Reading the interface of a minibinder and an HNH domain protein

The target is a bacterial HNH domain-containing protein, possibly just one domain of it. Its site combines helices and loops, with aromatic side chains bordered by charged ones. The binder has 71 residues and meets it with two helices.

Target sequence: MFASPEREAGMIGEYECELCERIVGEVTKHHLIPRTRHSNKKNKKEFDRTEVRTRLALFCRPCHKQVHAVLTEKQLERDYNTLDFLKEHEEIAKFIAWIKTKPAGTQVTVRTNKKKGR

Starting binder: QRLSGLSEAEIDAIYDREWREFQREYNRLEAEQARIAEETGDEEAFERFMDREWRRGFRRFMRAAEEKVAQ

All structures and binding outcomes here are computed, not measured. Each trial alters the best design so far and is compared with it. Residues belong to the binder unless marked as the target's.

1. Phe58, in helix 2, rests against target Phe95 and Trp98. What effect does Phe58Leu have on affinity? Prediction: affinity decreases sharply, and no reliable bound arrangement emerges. Leucine probably cannot replace a broad ring against this aromatic patch. Phe58 stays.

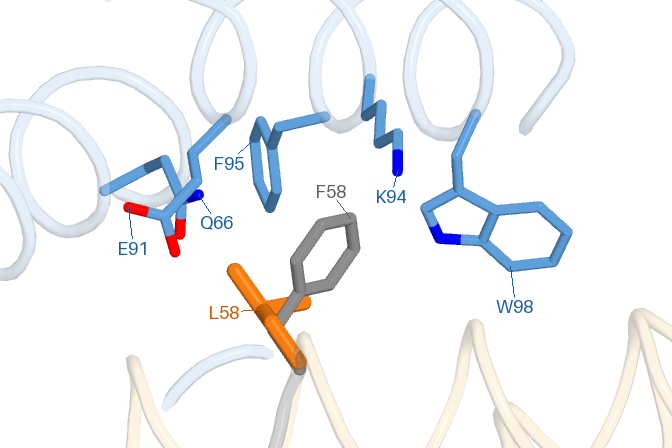
Phe58Leu overlaid on the earlier pose near target Phe95 and Trp98, with the old side chain gray, the new one orange and target residues blue. Throughout, dashed lines are the polar contacts of just the one model drawn; only those that persist from model to model count as bonds in the text.

2. Tyr15, in helix 1, lies against target Trp98, while Glu47, in helix 2, has no lasting partner. True or false: would Tyr15Ile with Glu47Phe boost affinity? Prediction: false; affinity drops steeply. The model cannot place the binder with confidence. Losing a ring beside target Trp98 may matter, but either change could be responsible, and neither is kept.

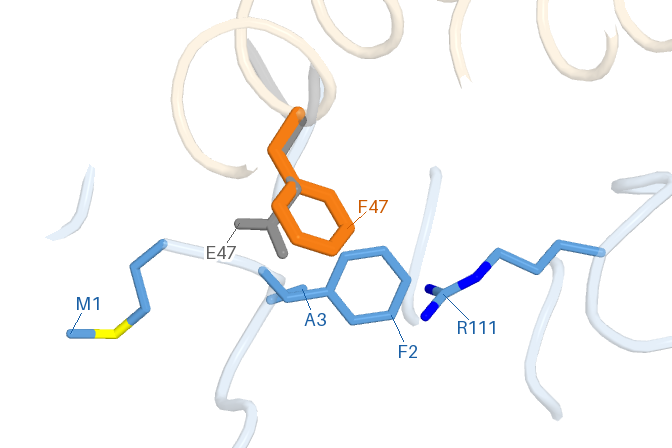
Glu47Phe overlaid on the earlier pose near target Met1, Phe2, Ala3 and Arg111.

3. Tyr26, in helix 1, hydrogen-bonds to target Lys65. Does Tyr26Ser make the binder less effective? Prediction: yes, far less effective, with no dependable pose. Serine keeps a hydroxyl but lacks the ring's reach and bulk, a likely reason. Tyr26 stays.

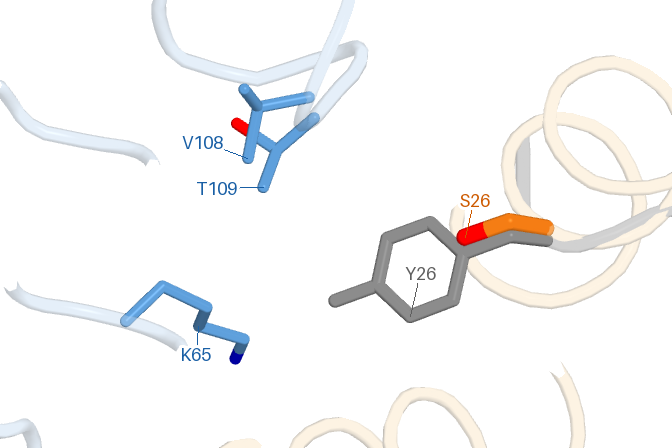
Tyr26Ser overlaid on the earlier pose near target Lys65, Val108 and Thr109.

4. Gln23, in helix 1, touches target Val108, and Phe61, in helix 2, touches target Trp98. How would Gln23Leu with Phe61Met change engagement? Prediction: engagement strengthens. Leu23 sits against target Thr106, and Met61 keeps the contact with target Trp98. Trp19 now reaches target Ile99, and Asn27 hydrogen-bonds to the backbone of target Thr109. A closer nonpolar fit may explain the gain, though neither change is tested alone. Both carry forward.

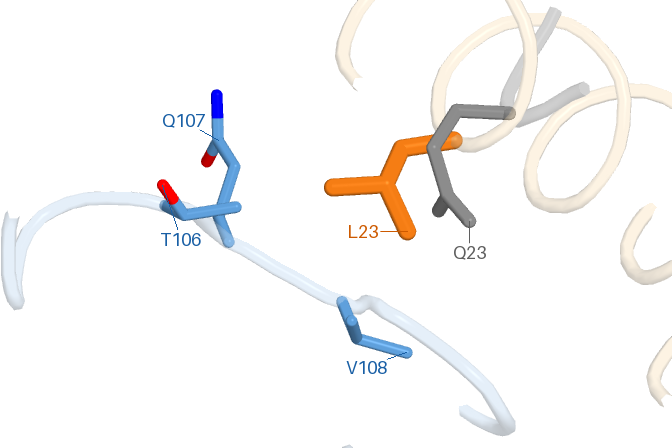
Gln23Leu near target Thr106, Gln107 and Val108.

5. In helix 2, Asp51 forms a salt bridge with target Lys65 and touches target Ala69, while Arg55 pairs with target Glu91 and touches target Val70. Does binding rise after Asp51Glu with Arg55Ile? Prediction: no, it falls heavily, and the pose becomes uncertain. Glutamate preserves a charge whereas isoleucine removes one, making Arg55Ile the likelier but unproven cause. Both are discarded.

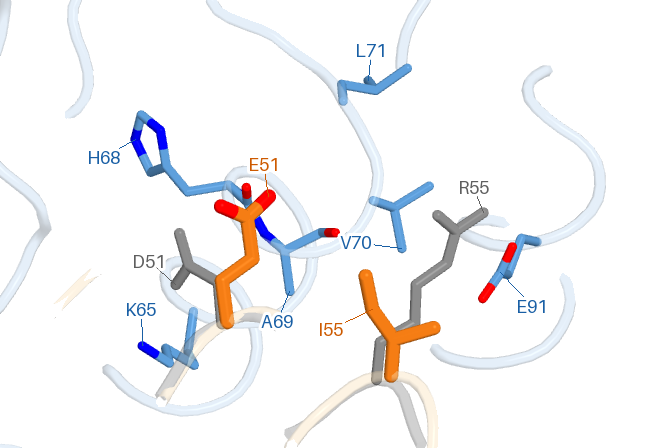
Asp51Glu and Arg55Ile overlaid on the earlier pose near target Lys65, Ala69, Val70 and Glu91.

6. Glu43, in helix 2, forms a salt bridge with target Arg7. What does Glu43Asn do to affinity? Prediction: nothing discernible. Asn43 only grazes target Met1. Glu47 gains a hydrogen bond to the backbone of target Ser4, while Asn27 loses its hold on target Thr109. The salt bridge seems dispensable, but without a gain Glu43 stays.

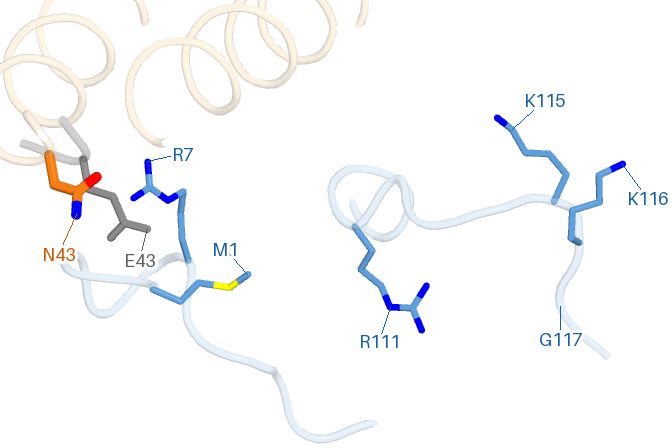
Glu43Asn near target Met1, Arg7 and Arg111.

7. Asp16, in helix 1, now only brushes target Trp98 and Lys102, and Glu47 rests on target Ser4. True or false: would Asp16Tyr with Glu47Asn raise affinity? Prediction: false; affinity goes far down, and no trustworthy pose is found. Both changes remove negative charge near basic parts of the target, but such light contacts do not explain the loss. Neither is kept.

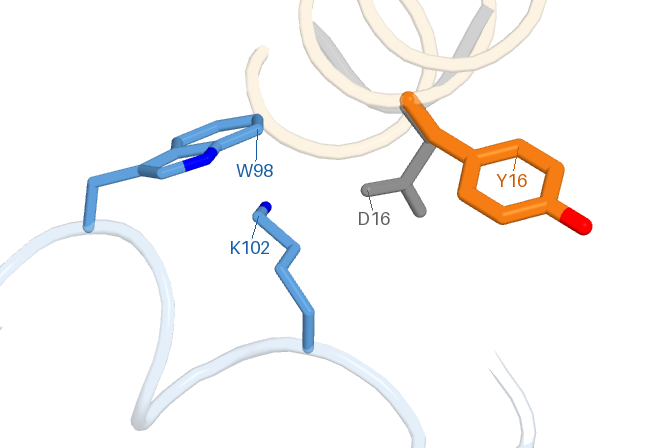
Asp16Tyr overlaid on the earlier pose near target Trp98 and Lys102.

8. Leu23 lies against target Thr106, and Arg59, in helix 2, forms a salt bridge with target Glu91. Do Leu23Tyr and Arg59Tyr make the binder less effective? Prediction: yes, much less effective. The binder has no well-defined placement. Crowding at position 23 or the lost charge at 59 could be responsible. Both are set aside.

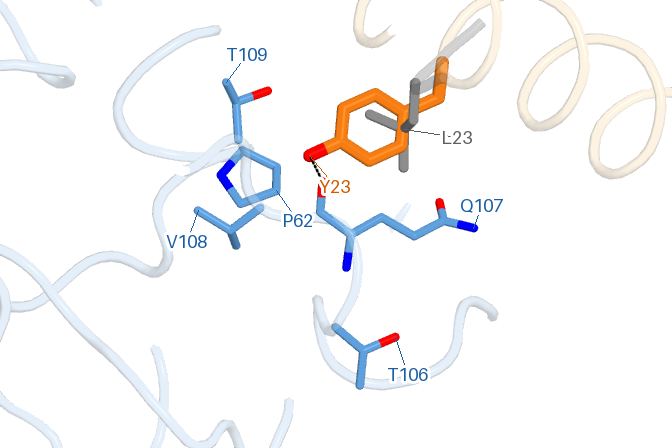
Leu23Tyr near target Thr106, Gln107, Val108 and Thr109.

9. Phe46, in helix 2, makes no consistent contact with the target. How would Phe46Tyr change engagement? Prediction: engagement strengthens. Tyr46 lies against target Arg7 and Arg111 and hydrogen-bonds to the latter's backbone. Ala37 and Glu43 also meet target Arg111, although Tyr26 lets go of target Lys65. The added hydroxyl probably anchors the ring where it can pack against the arginines. Tyr46 carries forward.

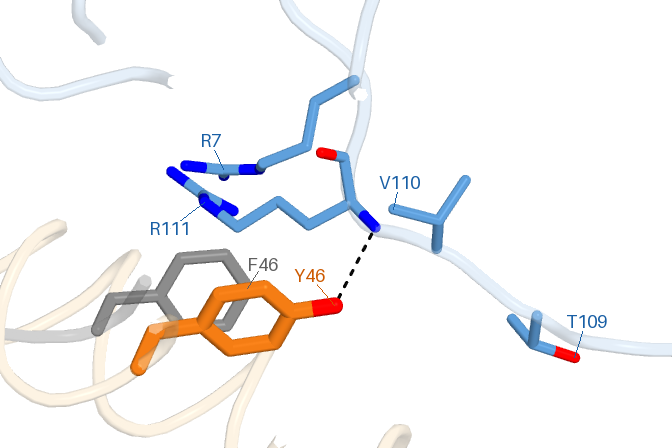
Phe46Tyr near target Arg7, Val110 and Arg111.

10. Trp19, in helix 1, spans target Trp98, Ile99, Lys102 and Thr106. Does binding rise after Trp19Phe? Prediction: no, it falls steeply. Phe19 reaches only target Trp98, and Leu23 loses target Thr106. A single ring appears too small to bridge the target's helix and adjoining loop. Trp19 stays.

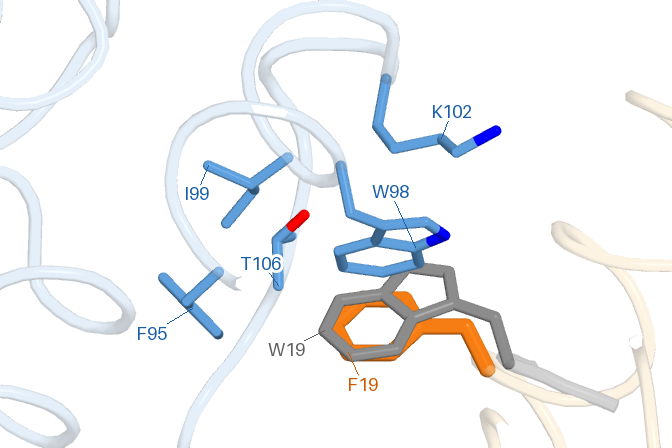
Trp19Phe near target Trp98, Ile99, Lys102 and Thr106.

11. Met50, in helix 2, makes only glancing contact with target Lys65. How does Met50Gln affect affinity? Prediction: affinity decreases greatly. Gln50 touches just as lightly, so direct contacts do not explain this. Asn27 and Glu30 lose hydrogen bonds to the backbone of target Gln107 and Arg111, respectively, suggesting that nonpolar methionine supports the binder's shape. Met50 stays.

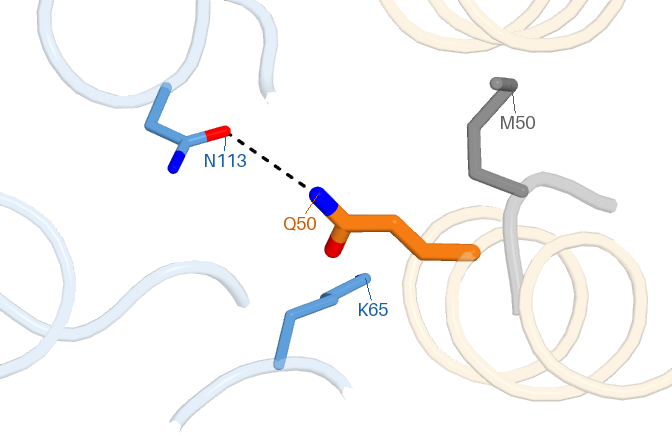
Met50Gln near target Lys65 and Asn113.

12. Ala34, in helix 1, touches target Arg111, while Arg55 touches target Val70 and pairs with target Glu91. True or false: would Ala34Tyr with Arg55Tyr boost affinity? Prediction: false; affinity drops sharply. Tyr34 finds no stable partner, and Tyr55 keeps the packing without the salt bridge. Glu30 also slips off target Thr109 and Val110. Added bulk or lost charge could be at work, and neither change is kept.

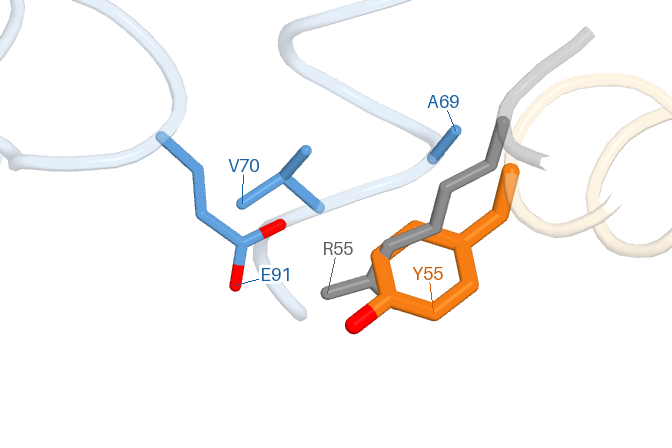
Arg55Tyr near target Ala69, Val70 and Glu91.

13. In helix 2, Glu44 has no regular partner, while Glu47 hydrogen-bonds to target Ser4 and forms a salt bridge with target Arg7. Do Glu44Tyr and Glu47Asp make the binder less effective? Prediction: no, more effective. Tyr44 also lacks a partner. Asp47 keeps the salt bridge and the bond to the backbone of target Ser4, despite lying near negatively charged target Glu6. Tyr26 regains its hydrogen bond to target Lys65. These contacts do not clearly account for the gain or single out either change. Both carry forward.

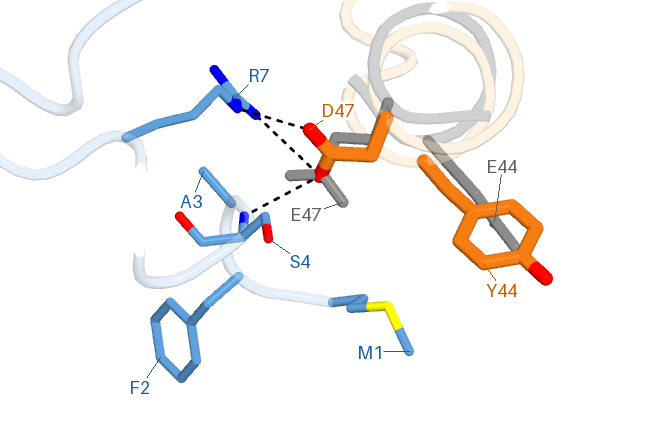
Glu47Asp and Glu44Tyr near target Ala3, Ser4 and Arg7.

14. The backbone of Ala34 now hydrogen-bonds to target Arg111. How would Ala34Tyr alone change engagement? Prediction: engagement weakens greatly. Tyr34 packs against target Arg111, but the backbone bond disappears. Glu30 trades its bond to that arginine's backbone for a salt bridge and loses target Val110. A large ring probably displaces the target's loop, which would also fit trial 12. Ala34 stays.

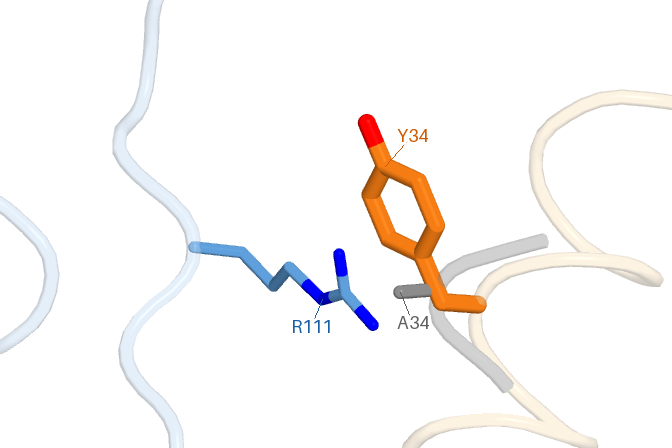
Ala34Tyr beside target Arg111.

15. Asp51 pairs with target Lys65 and touches target Ala69, but sits near the like charge of target Glu6. Does binding rise after Asp51Arg? Prediction: no, it stays about level. Arg51 forms a salt bridge with target Glu6 and rests on target His68 and Ala69. With both charges available nearby, one pairing seems to replace another. Asp51 stays.

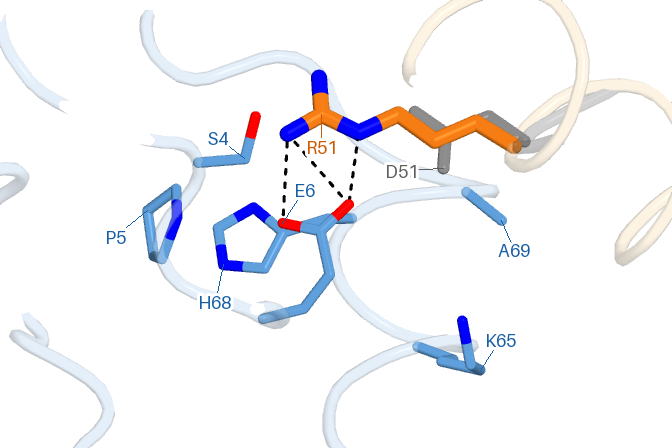
Asp51Arg near target Glu6, Lys65, His68 and Ala69.

16. Asp51 still pairs with target Lys65, and Arg55 with target Glu91. What effect do Asp51Arg and Arg55Tyr together have on affinity? Prediction: affinity decreases. Arg51 touches only target His68. Tyr55 packs against target Ala69, Val70 and Glu91, hydrogen-bonding to the last, while Ala37 and Glu38 lose target Arg111. Since Asp51Arg alone makes little difference, Arg55Tyr is implicated, at least in this pairing, probably through its lost charge. Neither is kept.

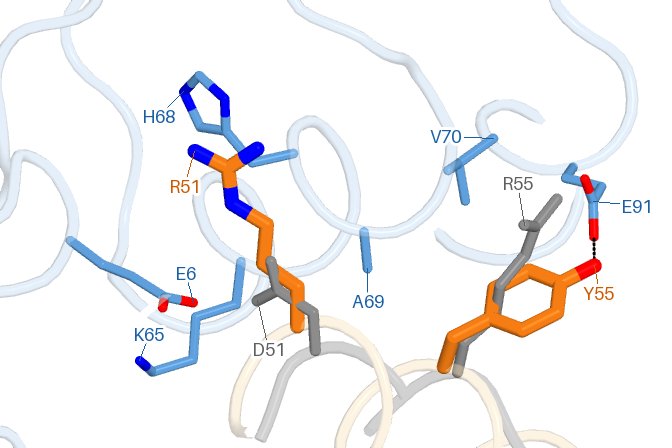
Arg55Tyr and Asp51Arg near target Glu6, His68, Val70 and Glu91.

The best design overall comes from trial 13 and carries Gln23Leu, Glu44Tyr, Phe46Tyr, Glu47Asp and Phe61Met. It is predicted to bind far better than the starting binder, with a confidently modelled interface.

Final binder: QRLSGLSEAEIDAIYDREWREFLREYNRLEAEQARIAEETGDEYAYDRFMDREWRRGFRRMMRAAEEKVAQ

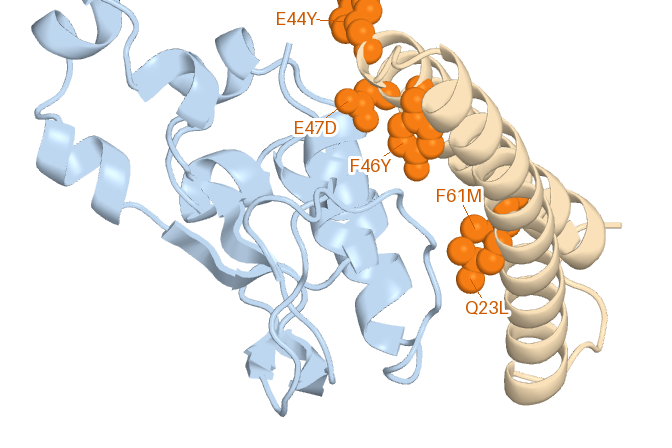
The final complex, with the target pale blue, the binder pale orange and side chains that differ from the start as orange spheres.

What does this target want? The predictions favor large aromatic side chains around target Phe95 and Trp98, especially Trp19 and Phe58, with Tyr15 and Met61 alongside. Trp54 spreads from target Pro62 to Val108, though no trial tests it.

Along the target loop from Thr106 to Arg111, they favor nonpolar Leu23, backbone hydrogen bonds from Asn27, Glu30 and Tyr46, and a small residue at position 34. They also favor tyrosine at 26 and methionine at 50, both near target Lys65. Among the charges, the best design keeps Arg55 opposite target Glu91 and an acid at 47 opposite target Arg7, while positions 43 and 51 appear more tolerant.

The predictions argue against shrinking the rings at 19, 26 and 58, adding bulk at 34 or making 50 polar. Removing the positive charge at 55 also looks costly, although that is only tested alongside other changes.